Designing a minibinder against a DJ-1/PfpI family protein

A tryptophan flanked by histidines, the only tryptophan in the chain, is the most distinctive residue of this site on a DJ-1/PfpI family protein from Chromobacterium vaccinii. The structures described here are computed, and every verdict on binding is a prediction drawn from a modelled interface, with nothing measured.

Target sequence: MTRDIAILLFDGFQLLDAAGPISVFECALRYRPGAYRLTPLTVGGGAARSSSGIALDSRPLSAMPAPDTVLVAGGEGAPSALGCGETLAYLRRCASASRRVVSVCTGAFLLAEAGLLDGRRATTHWAHSGELRE

The 80-residue starting binder: DDDDKIEFTIVQRFKDDDGEEEWAIYTFTAPISDAAAAYKKFLRAIIRNLVPDDIVEDDDDDDDELEELYEEFEKIFDNQ

Each design mutates the incumbent, the best binder so far, and is compared with it. Mutations always refer to the binder, which begins without a reliable pose on the target.

1. As a variant of the starting binder, T9W+V11S+D54I+I55Q is predicted to bind more weakly. The mutations alter the first strand and a loop, but neither version settles into a dependable pose, so no contact can account for the decline.

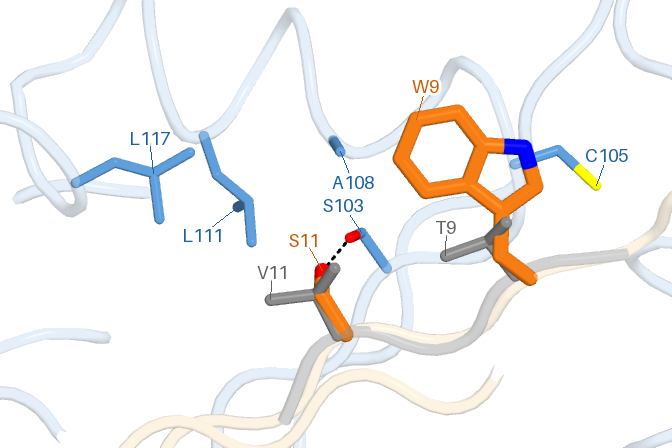
V11S and T9W near target S103, C105 and L111, with old side chains gray, new ones orange and target residues blue. Dashes in these pictures mark polar contacts in a single prediction; only those that persist from model to model count as bonds in the text.

2. The binder is altered by W23E+E72Q, and its predicted grip stays about the same. A pose now emerges, with E23 in the second strand against target L117 and Q72 in the second helix against target Y31. However, E23 lies near target D118, and repulsion between like charges may offset any gain. The starting binder remains the incumbent.

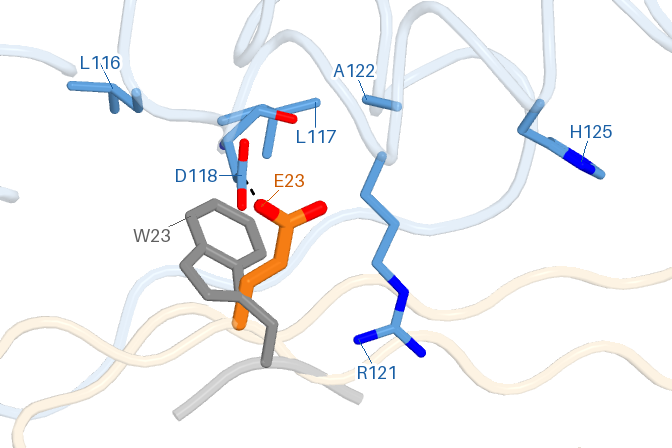
W23E beside target L117 and D118.

3. The Q12V+F28V mutant looks like an improvement in the model and becomes the incumbent. Where there was no dependable pose, V12 in the first strand now rests on target V102, while V28 in the second makes no lasting contact. Valine favors strands and suits a nonpolar neighbor, although the two mutations cannot be credited separately.

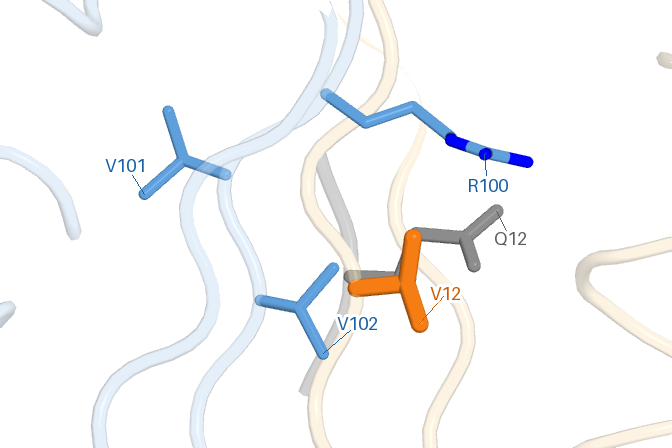
Q12V beside target R100, V101 and V102.

4. Swapped into the incumbent, V11I+V51I boosts predicted binding and is carried forward. Position 11 keeps its backbone hydrogen bonding to target S103. In the loop, V51 reached only target A28, whereas I51, in a shifted pose, also covers V24, F25 and Y36. Fuller burial of this hydrophobic patch is a plausible source of the gain.

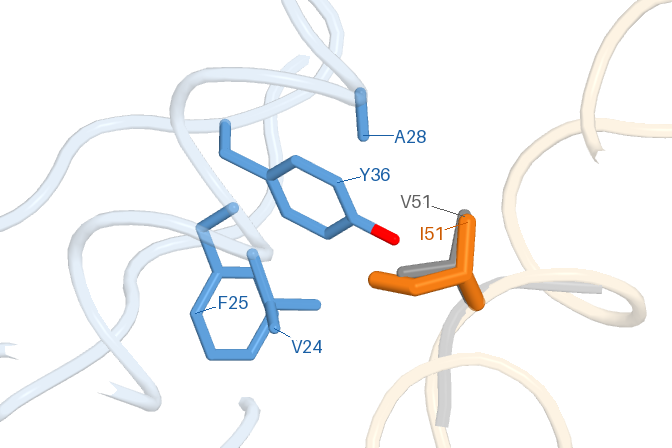
V51I among target V24, F25, A28 and Y36.

5. The R13L+D54A variant is expected to be a weaker binder than the incumbent. In the first strand, R13 hydrogen-bonds to the backbone of target A95 and S98, which leucine's side chain cannot do. In the loop, alanine gives up D54's salt bridges to target R3, R99 and R100. Binder D53 takes over the pairing with R99 and R100, apparently without making up the loss.

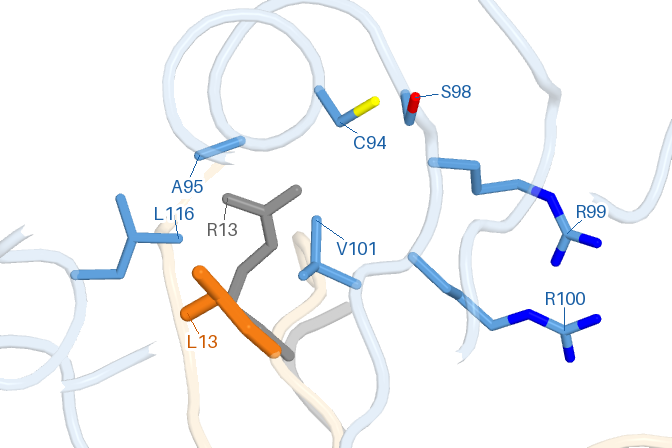
R13L near target A95, S98, V101 and L116.

6. With E21I+E57L, the modelled grip is essentially unchanged, and the incumbent stays. E21 in the second strand loses its salt bridge to target R120, and E57 in a loop loses its own to target R32; the replacements make little or no contact. These ion pairs may be worth little, or new packing by binder I11 and V12 may compensate.

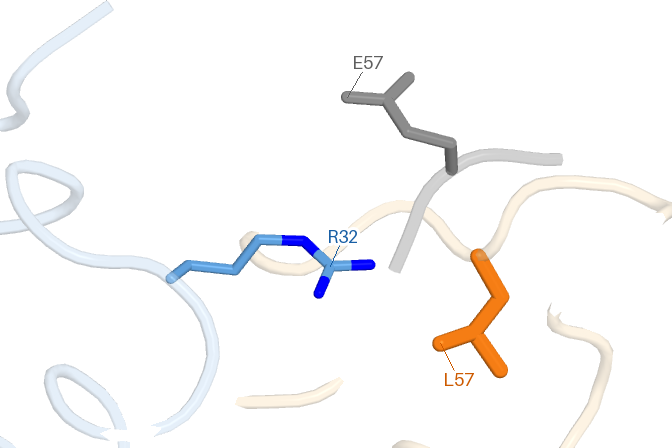
E57L beside target R32.

7. The I51E+I76P mutant appears, by prediction, to be a step backward. Glutamate trades I51's broad hydrophobic packing for hydrogen bonding to target Y36, probably a poor exchange on so nonpolar a surface. Proline removes the contact with target C27 and may also distort the second helix, so the cause is not isolated.

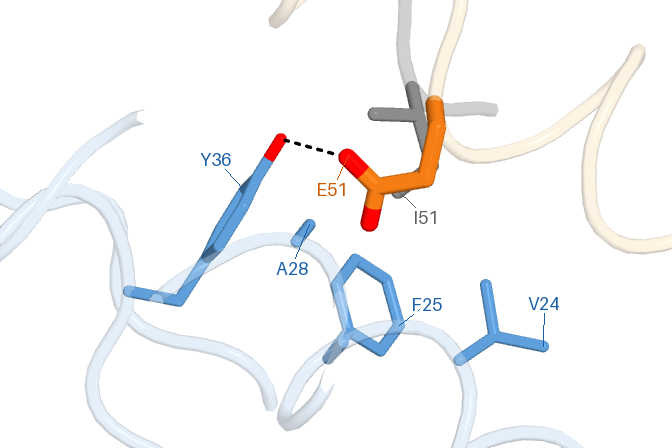
I51E among target V24, F25, A28 and Y36.

8. Introduced alone, A24T strengthens predicted binding and is retained. This second-strand alanine had no steady contact, and threonine only grazes target T124, which hardly explains the gain. One possibility is that the β-branched side chain steadies the strand.

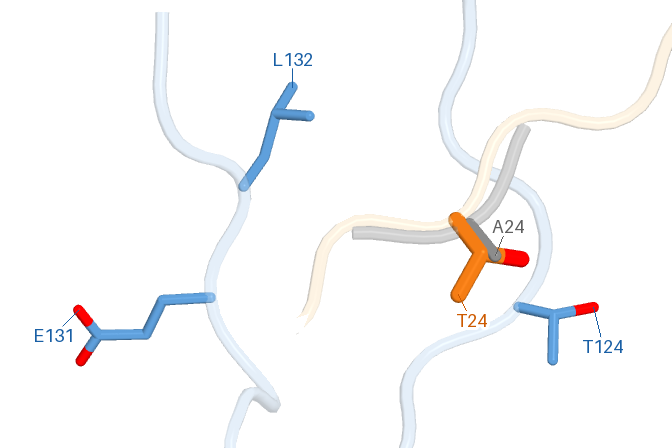
A24T near target T124, E131 and L132.

9. As a variant of the incumbent, Y39K+N49R is predicted to bind more strongly, and it takes over. Both positions lie in the first helix. Y39 hydrogen-bonded to the backbone of target L16 and G20; lysine still lies against L16 and adds a salt bridge to D17. R49, replacing a residue without steady contact, merely brushes target L132. The pose also shifts and binder I25 gains backbone pairing with target T123, so the new charge pair may be only part of the explanation.

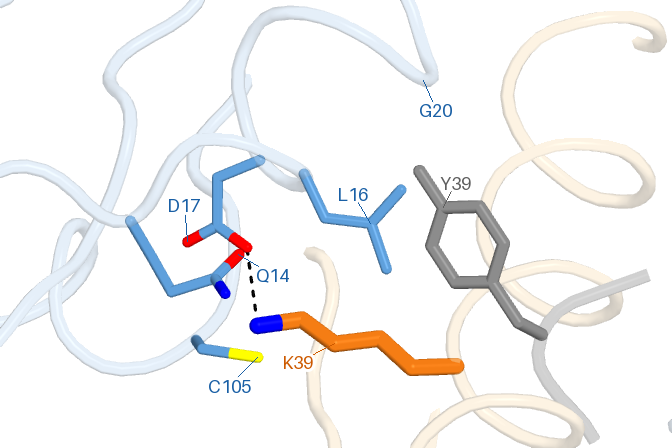
Y39K near target L16, D17 and G20.

10. Altering the binder by A45D+I76F leaves its computed grip much as it was, and neither mutation is kept. D45 in the first helix gains only a glancing contact with target L132. I76 scarcely reached target C27, whereas phenylalanine spreads across S23, E26, C27 and R30. Binder F73 and F77 lose packing at the same time, suggesting that contact is simply redistributed.

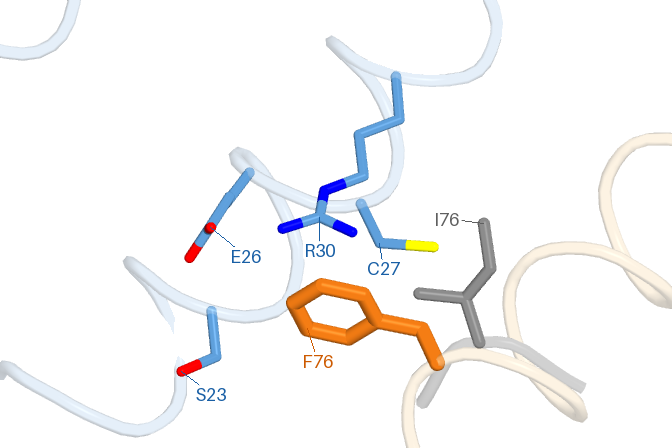
I76F near target S23, E26, C27 and R30, with the old binder laid onto the new pose.

11. The R13K+R48V mutant looks like a large step backward in the model. Lysine preserves the charge and the hydrogen bonding to target A95 but loses that to S98, and binder K15 also lets go of A95. V48 in the first helix sits more firmly on target V24 than arginine did. The branched donor group of R13 may matter, though these modest changes do not fully explain the size of the fall.

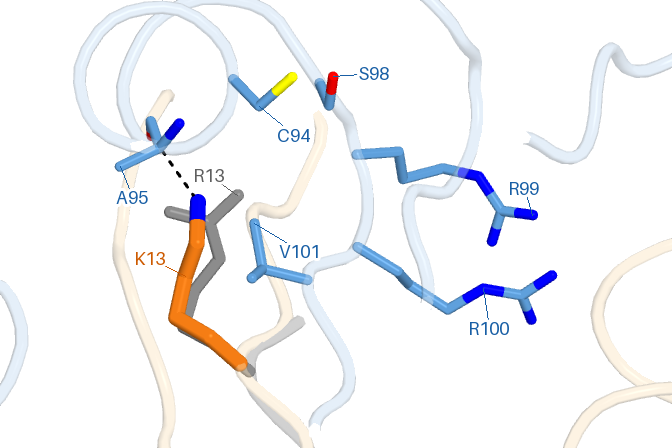
R13K near target A95, S98 and V101.

12. Placed in the incumbent, I11Q+I25Q+D54Y+I55W severely impairs predicted binding. Q11 keeps its backbone pairing with target S103, and W55 contacts target Y31 and R32 as isoleucine did. Q25, however, loses both the packing on target A122 and T124 and the backbone bonds to T123 and H125, while Y54 forfeits aspartate's salt bridges. The pose shifts, and detachment of the second strand is a likely contributor.

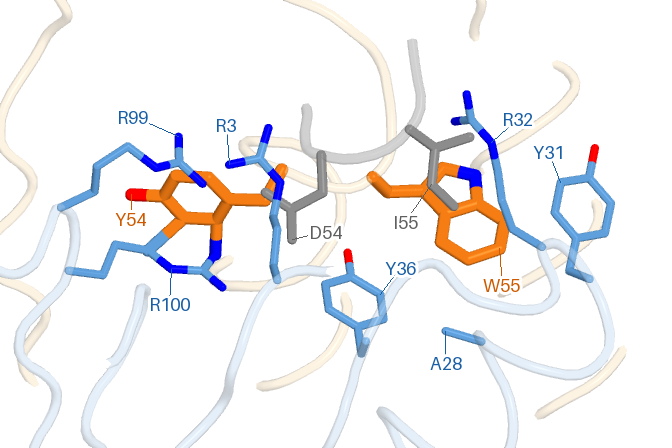
D54Y and I55W near target R3, Y31, R32, Y36, R99 and R100.

13. The single variant I46F is predicted to be a far weaker binder. Isoleucine in the first helix lies against target L132, whereas phenylalanine meets V102 instead. The contacts alone say little about so large a penalty; the rigid ring may be too bulky for this position.

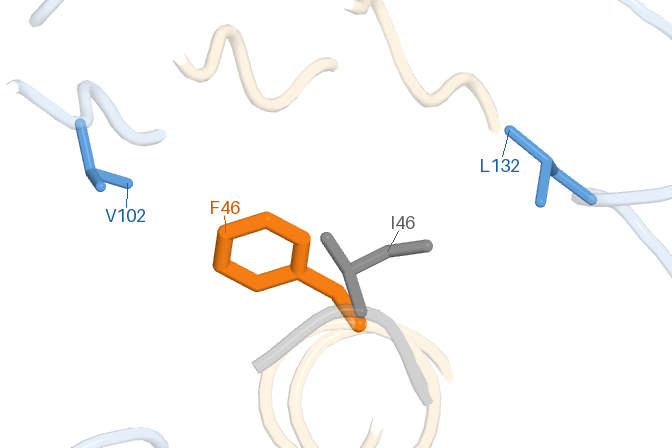
I46F with target V102 and L132.

14. The binder is altered by Y26H, and its predicted grip loosens sharply. Tyrosine in the second strand packs against target H125 and L132, while the smaller histidine holds neither. Binder W23 and I25 also lose their backbone bonds to target T123, suggesting that the tyrosine helps keep the whole strand in place.

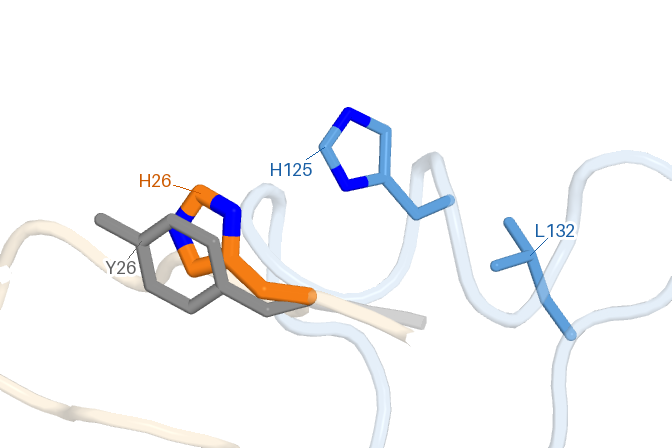
Y26H beside target H125 and L132.

15. The F14D+I25K+T27S+R44F mutant registers as a predicted improvement and becomes the incumbent. In the first strand, D14 replaces packing on target R99 and R100 with a salt bridge to R100. In the first helix, F44 extends arginine's contact with target V24 to G20. K25 and S27 shed side-chain packing yet retain backbone pairing with target T123, H125 and A127, which may be why they are tolerated. No single mutation can claim the gain.

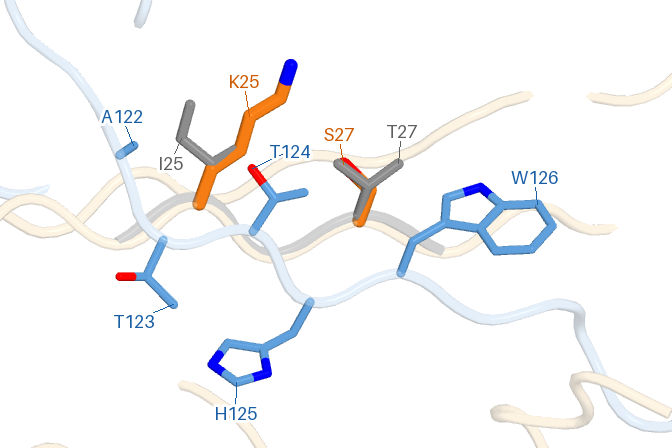
I25K and T27S along target A122, T123, T124, H125 and W126.

16. Swapped into the new incumbent, R13H+I47F greatly reduces predicted binding. Histidine loses arginine's hydrogen bonds to target A95 and S98. F47 in the first helix keeps isoleucine's contacts with target P21, V24 and F25 and adds L71, V102 and V104, but the pose shifts. The added contacts may reflect crowding, and either mutation could be responsible.

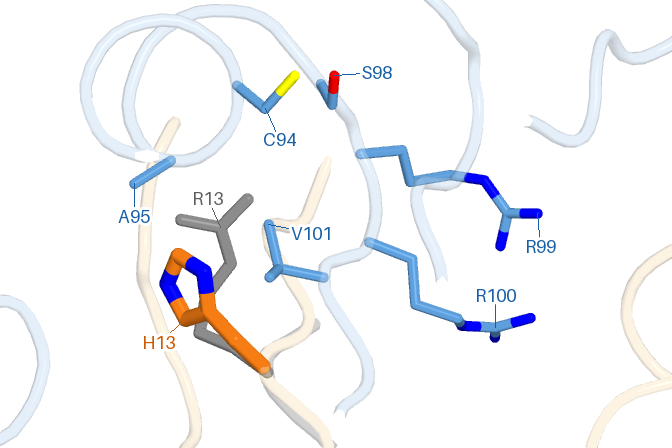
R13H near target A95, S98 and V101.

17. On its own, R13M yields a weaker predicted binder than the incumbent. Methionine preserves backbone pairing with target V101 but cannot donate hydrogen bonds to A95 and S98, and binder D14 loses its salt bridge to target R100. Every replacement tried at position 13 loses the bond to S98, which supports a specific role for arginine.

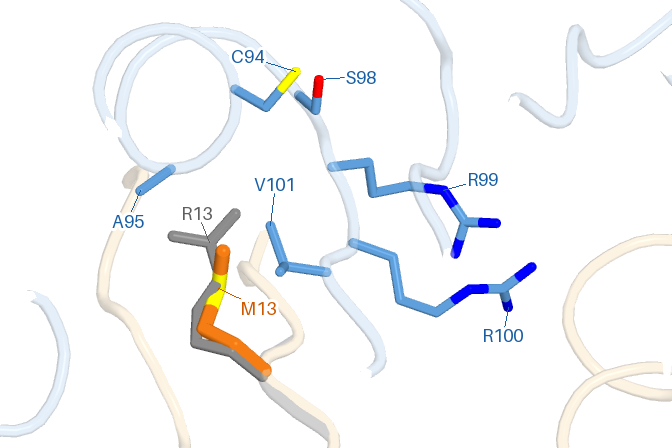
R13M near target A95, S98 and V101.

The best binder overall is design 15, which combines Q12V+F28V, V11I+V51I, A24T, Y39K+N49R and F14D+I25K+T27S+R44F. It is predicted to bind far better than the start, through a confidently modelled interface.

Final sequence: DDDDKIEFTIIVRDKDDDGEEEWTKYSVTAPISDAAAAKKKFLFAIIRRLIPDDIVEDDDDDDDELEELYEEFEKIFDNQ

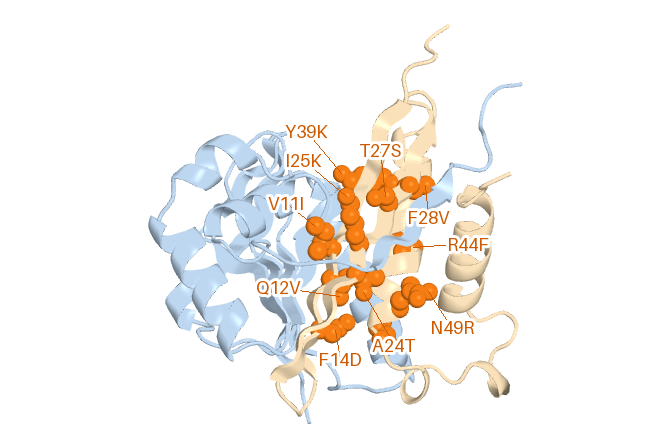
The final complex, with the target pale blue, the binder pale orange and side chains that differ from the start as orange spheres.

For this target, the predictions favor a binder that pairs backbone to backbone along two stretches. Binder positions 9 to 15 follow target R99 to C105, with valine at 12 against V102 and arginine at 13 reaching the backbone of A95 and S98. Positions 23 to 29 follow target T123 to S129, with tryptophan at 23 against L116 and L117, tyrosine at 26 against H125, and threonine preferred to alanine at 24.

The favored design also covers target P21, V24, F25 and A28 with hydrophobic side chains, namely binder L43, F44, I47 and I51. Binder K39 and D14 complement the charges of target D17 and R100, although neither was tested alone. The predictions argue against replacing R13 or Y26 and against phenylalanine at 46. Less certainly, because other mutations accompanied them, they also disfavor phenylalanine at 47, a charge at 51 and loss of the aspartate at 54.